Tuning a minibinder against a TfoX N-terminal domain protein

The starting design is a 64-residue minibinder that rests two helices against the strands and loops of its target, a TfoX N-terminal domain-containing protein from Betaproteobacteria. All structures and binding effects here are computed, not measured.

Starting design: QDNIRVRLRDRIYSAAQIRRMAAYARDILGGDPSAKDVVGAIGLMHRMRLSRRTYRDLLRIVRA

Target: MSQEFARHCAELLQPLGPVRLRRMFGGHGIYLDDLFVALVVEEQLYLKTDAQTRGQFEAAGCQPFCYQREGETMTLGYFRPPEEALDSPPLLAPWARLAMAAALRTQAQKLAKANQKVAKRATAIKRPSAPSPKPRAAAPGRAKKKPAGGA

Predicted starting complex, target first:
Amino acid sequence: MSQEFARHCAELLQPLGPVRLRRMFGGHGIYLDDLFVALVVEEQLYLKTDAQTRGQFEAAGCQPFCYQREGETMTLGYFRPPEEALDSPPLLAPWARLAMAAALRTQAQKLAKANQKVAKRATAIKRPSAPSPKPRAAAPGRAKKKPAGGA
Amino acid sequence: QDNIRVRLRDRIYSAAQIRRMAAYARDILGGDPSAKDVVGAIGLMHRMRLSRRTYRDLLRIVRA
């Protein structure tokens, strides 16, 4: 039953690109064009959002996938689409495209953060120590470091 | 420790099962989520409020 609904959602999304359905604890995850864009939990579809798209889902009255912790609302950043969007692929497509855009932005932020980390490492390599490490294999120190038993 | 068992709703899960859930939760969240966010997502995927004890046990496993 729940697998059947997840497959239906995947079929609705297929016109937008390759769909992969992955079983997860308590439901399924949906990848569209290798982007994680949706969950299926308890026969409900939830689409990925971010700060740029969340308002559109909220304005349409869409419900979030969230929980309460110590008086705070914690959210996964996923919302149901409007109920009628599940009636056909063209009705779902605009909402699914918002999910793809959110997933792409998340991926871009991860890449930008990784590049910033690399740049900080490059800066943290202080001034080159006096000799460039390449100059010489004149690292005879290396050859003297071990009497290689060579033959 | 790897022998920690955690009850989520009506099932008990091993540390290894929780680590698989954590990997899925990281995919769901995207980006570089904190261990606390991962634990919160595990609770939400099970549609449950986490007791203080359960939260702590999950956090231990996820951070390990």

On the binder's first helix, Asp27 forms a salt bridge with target Arg22, while Ile28 nestles among target Met24, Phe36, Leu39, Leu76 and Tyr78. Binder Met21, Tyr24, Met45 and His46 surround target Phe25. On the second helix, Leu44 lies against target Phe65, Tyr67 and Leu76, and in the following loop Arg47 pairs with target Glu42. Each mutant is compared with its parent, the best design so far.

How does A25G+K36E+R47E compare with the starting design? Prediction: it probably underperforms. No reliable pose emerges. Binder Ala25 and Lys36 have little contact to lose, so the likeliest culprit is the charge reversal at 47, which would face the acidic target Glu42.

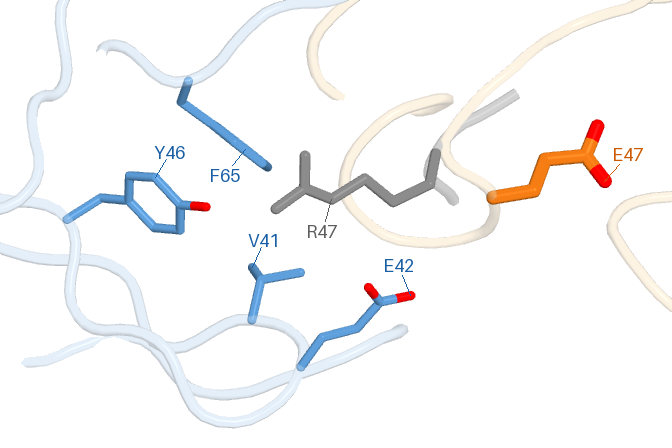
R47E near target Val41, Glu42, Tyr46 and Phe65, with the old side chain gray, the new one orange and target residues blue. Dashes in these pictures mark polar contacts in a single prediction; the text goes by what most predictions agree on, which may be fewer bonds.

Does G40A+L44R+R47G help or hurt binding? Prediction: it hurts. The mutant cannot be placed with confidence. It gives up both a packed leucine and the arginine that pairs with target Glu42, and adds a methyl near target Tyr67, but these effects cannot be separated.

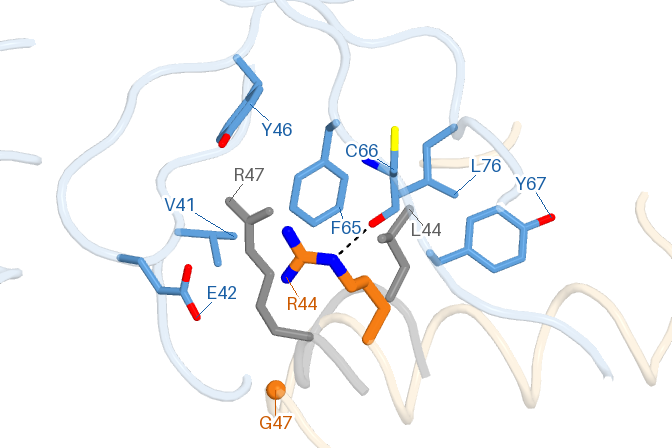
L44R and R47G with target Glu42, Phe65, Tyr67 and Leu76.

What is the impact of R9K+D27G+A41N? Prediction: negative, most likely. The pose is uncertain, but glycine cannot keep binder Asp27's salt bridge to target Arg22 or its hydrogen bond to target Tyr31, and may also loosen the helix.

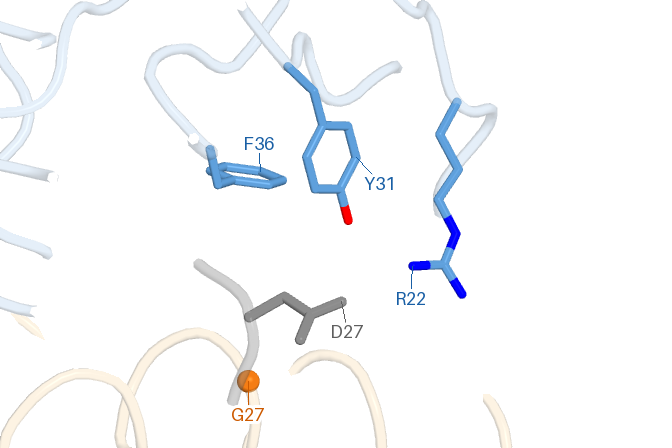
D27G laid onto the parent's pose, beside target Arg22, Tyr31 and Phe36.

How does Y24D+D27E+L44R fare against the parent? Prediction: it probably outperforms it by far. Where binder Tyr24 only packed, Asp24 forms a salt bridge with target Arg22 and a hydrogen bond to the target Phe25 backbone. Binder Glu27 gives up that arginine but still bonds to target Tyr31. In a shifted pose, binder Arg44 lies along target Met74, Thr75 and Leu76, bonding to the Thr75 backbone, and binder Arg49 pairs with target Glu70. The added polar links plausibly explain the gain, though no single mutation can claim it. All three carry forward into the new parent.

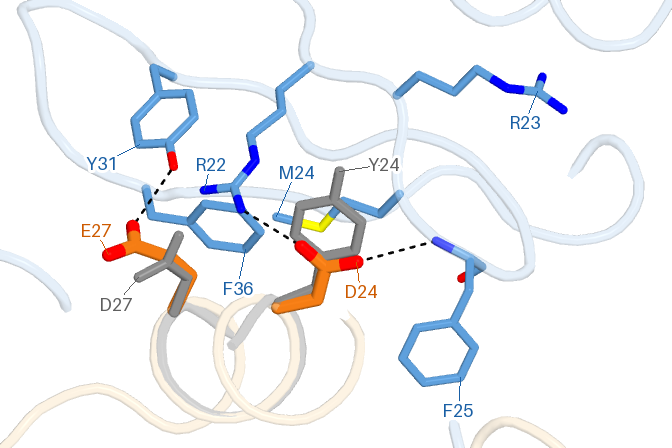
Y24D and D27E with target Arg22, Met24, Phe25, Tyr31 and Phe36.

Does I28V+R44K+R47G strengthen or weaken binding? Prediction: it weakens it greatly. The smaller binder Val28 no longer reaches target Met24 or Leu76, Lys44 moves to target Phe65, Cys66 and Tyr67, and Gly47 cannot form a salt bridge with target Glu42. An underfilled pocket and a lost charge pair may both contribute.

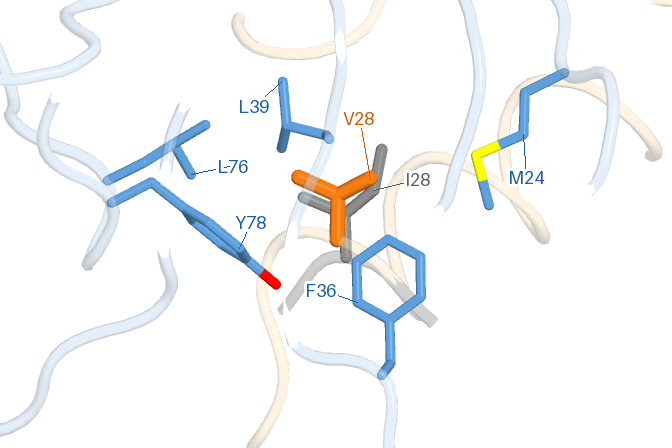
I28V among target Met24, Phe36, Leu39, Leu76 and Tyr78.

What effect does G31M+R47Y+V62M have? Prediction: strongly negative, most likely. Binder Tyr47 trades the salt bridge with target Glu42 for packing and a backbone hydrogen bond, and leaves target Phe65 and Tyr67. Binder Met31 gains contact with target Lys110 and Lys113, apparently too little compensation, while Met62 stays off the interface.

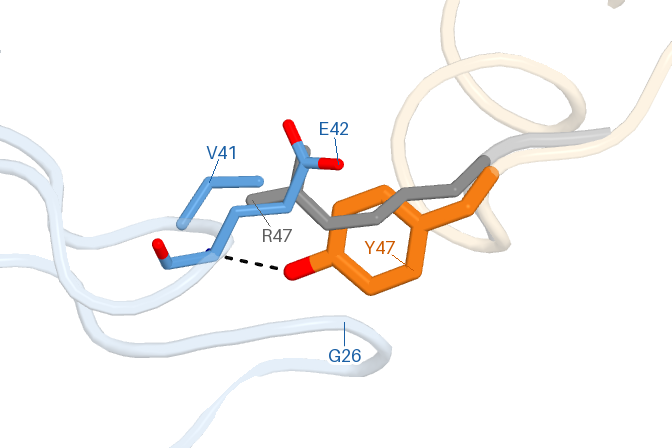
R47Y with target Gly26, Val41 and Glu42, the parent laid onto the new pose.

How does D24E+R47V measure up? Prediction: it probably falls far short of the parent. Binder Glu24 keeps its charge yet loses the salt bridge to target Arg22, suggesting that length matters here. Binder Val47 can only touch target Glu42, so two charge pairs go together, although binder Arg44 picks up the latter partner.

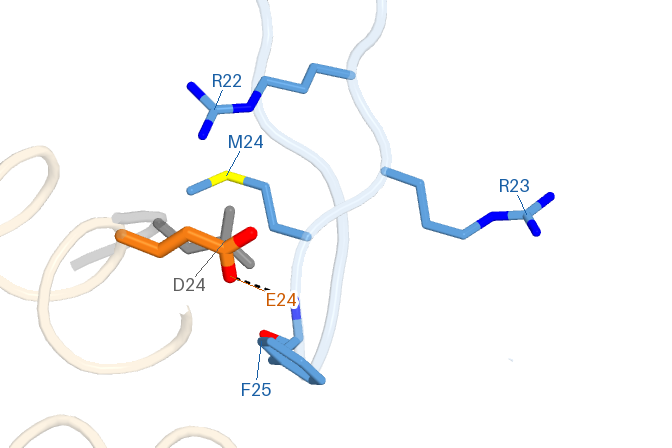
D24E beside target Arg22, Arg23, Met24 and Phe25.

Does E27Y+R44Q help or hurt? Prediction: it hurts badly. Binder Tyr27 retains the hydrogen bond to target Tyr31, but neighboring Ile28 loses target Phe36 and Tyr78, perhaps displaced by the ring. Binder Gln44 drops the bond to target Thr75 and settles around target Cys66.

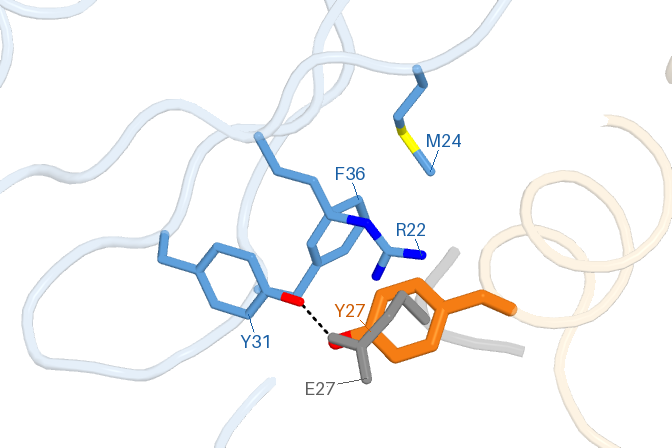
E27Y with target Arg22, Met24, Tyr31 and Phe36.

How would you describe the impact of E27V+D32L+R63K? Prediction: very negative, most likely. Binder Val27 still packs but cannot hydrogen-bond to target Tyr31, and Leu32 forfeits salt bridges with target Lys113 and Lys117. Binder position 63 makes no lasting contact, so removing the two acids is the likelier cause.

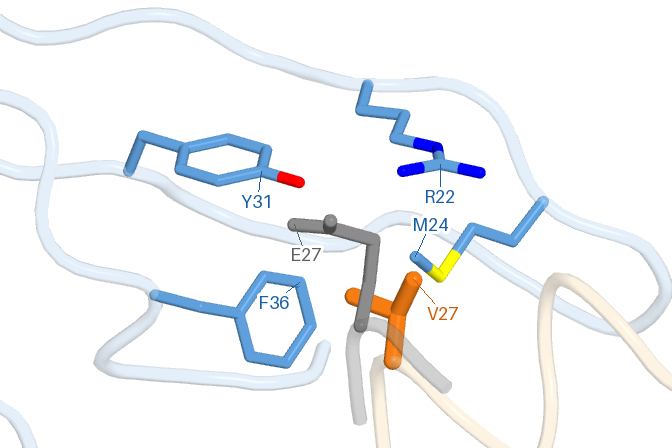
E27V with target Arg22, Met24, Tyr31 and Phe36.

How does M21Y+E27F+D37W compare with the parent? Prediction: it probably does far worse. There is no dependable pose to inspect. Binder Phe27 has no polar group to offer target Tyr31, and three new aromatic side chains may crowd the interface.

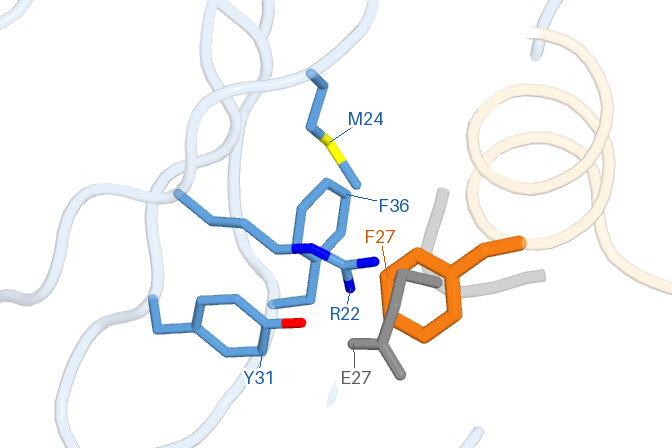
E27F near target Arg22, Met24, Tyr31 and Phe36.

Is binding helped or hurt by I28L+M45I+H46M? Prediction: it is hurt severely. Binder Leu28 touches the same pocket residues as isoleucine, and Ile45 and Met46 both stay on target Phe25. The pose moves, but the contacts do not explain so large a drop.

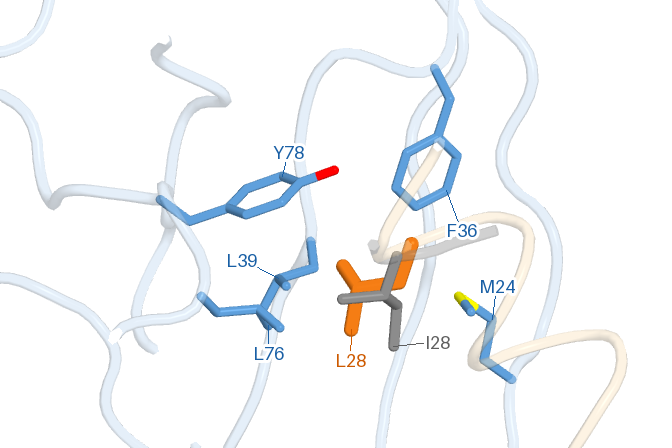
I28L among target Met24, Phe36, Leu39, Leu76 and Tyr78.

What is the effect of E27R+I28G+R44Y? Prediction: sharply negative, most likely. The mutant finds no convincing placement. Glycine at binder position 28 would empty the hydrophobic pocket, and Arg27 would bring a like charge near target Arg22.

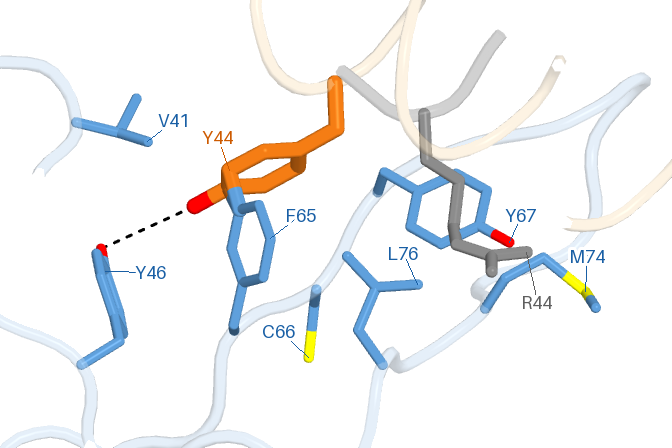
R44Y with target Phe65, Tyr67, Met74 and Leu76.

How does D32G+H46R+R47E fare? Prediction: it probably underperforms by a wide margin. Binder Arg46 stays on target Phe25, but Gly32 loses the salt bridges to target Lys113 and Lys117. Binder Glu47 now sits close to target Glu42, presumably turning attraction into repulsion.

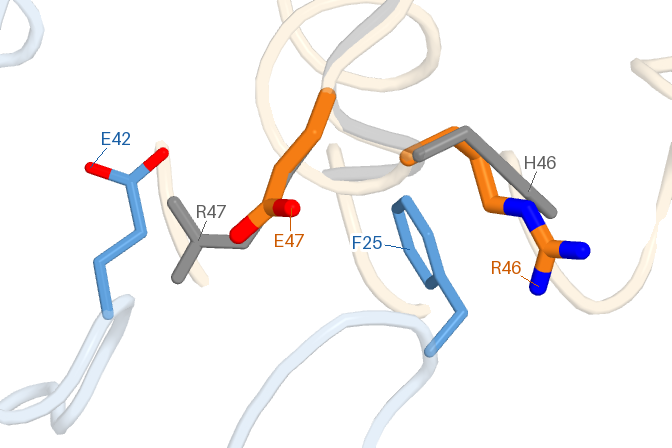
R47E and H46R with target Phe25 and Glu42, the parent laid onto the new pose.

Does R9F+R47K help or hurt? Prediction: it hurts a great deal. Binder position 9 remains off the interface. Binder Lys47 touches target Glu42 without a salt bridge and loses target Phe65 and Tyr67. Arginine's longer reach and flat, branched tip may matter beyond its charge, though Phe9 could also disturb the binder's fold.

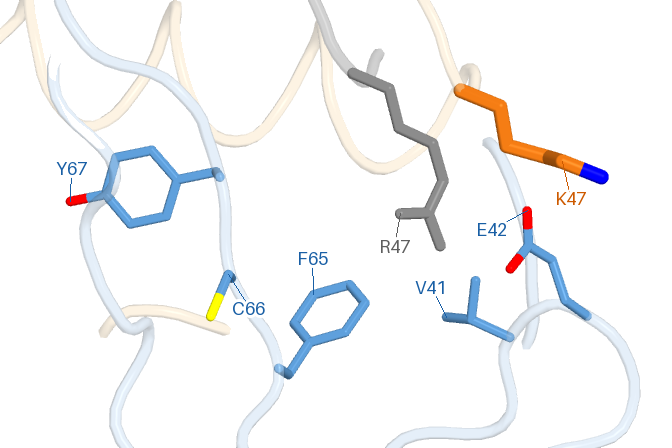
R47K with target Val41, Glu42, Phe65, Cys66 and Tyr67.

What impact does R26M+I28Y+G31W have? Prediction: negative, most likely. Binder Tyr28 keeps most pocket contacts but loses target Leu76, Trp31 leans on target Lys110 and Lys113, and Met26 has no steady partner. Binder Asp24 also loses its bond to the target Phe25 backbone, hinting that the added bulk nudges the helix.

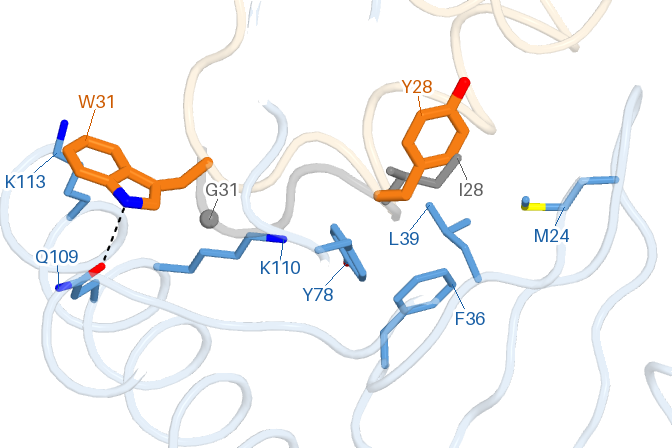
I28Y and G31W with target Met24, Phe36, Leu39, Tyr78, Lys110 and Lys113.

How does Q17E+A41I compare with the parent? Prediction: it probably outperforms it. Binder Ala41 only grazes target Leu76, whereas Ile41 packs against target Tyr67. Binder Glu17 merely brushes target Phe25. As the pose shifts, binder Arg44 leaves target Met74, Leu29 reaches target Tyr67, and Lys36 meets target Arg69 and Glu70. Similar shifts occur in poorer mutants, so the isoleucine's nonpolar packing is a plausible explanation, although it is not tested alone. Both mutations are kept.

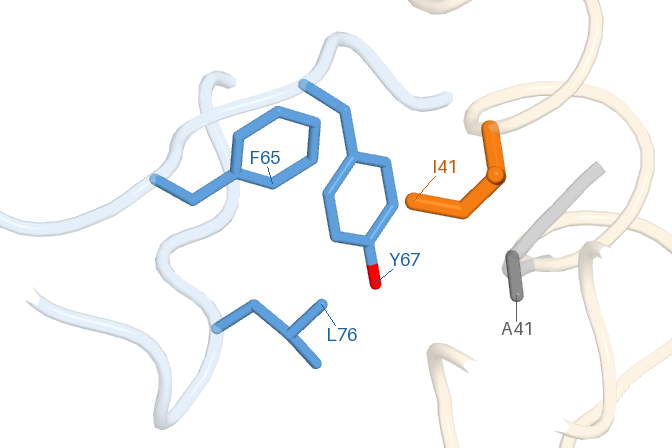
A41I with target Phe65, Tyr67 and Leu76.

The best design overall carries Q17E+Y24D+D27E+A41I+L44R and is predicted to bind far better than the start, with a confidently modelled interface.

Final design: QDNIRVRLRDRIYSAAEIRRMAADAREILGGDPSAKDVVGIIGRMHRMRLSRRTYRDLLRIVRA

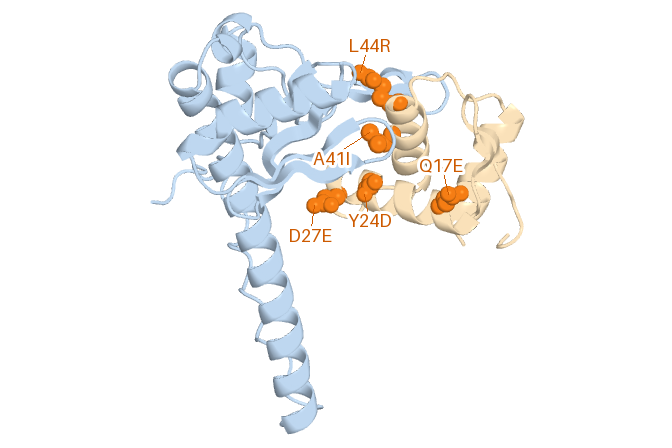
The whole final complex, with the target pale blue, the binder pale orange and side chains that differ from the start as orange spheres.

For this target, the predictions favor hydrophobic anchors bordered by matched charges. On the binder's first helix, that means acidic Asp24 and Glu27, which both end up paired with target Arg22, and isoleucine at 28 against target Met24 and Leu39. Binder Tyr13 and Met21 cover target Phe25, while nonpolar Leu29 and Ile41 cover target Tyr67. Binder Lys36 and Asp37 complement target Glu70 and Arg69. Arginine is favored at binder positions 44 and 47, the former finally making the salt bridge to target Glu42 and the latter resting against it.

Because the mutations come in groups, the warnings are inferences. The predictions disfavor replacing binder Arg47, even with lysine, removing the acid at 27 or 32, lengthening Asp24, and shrinking, enlarging or reshaping Ile28.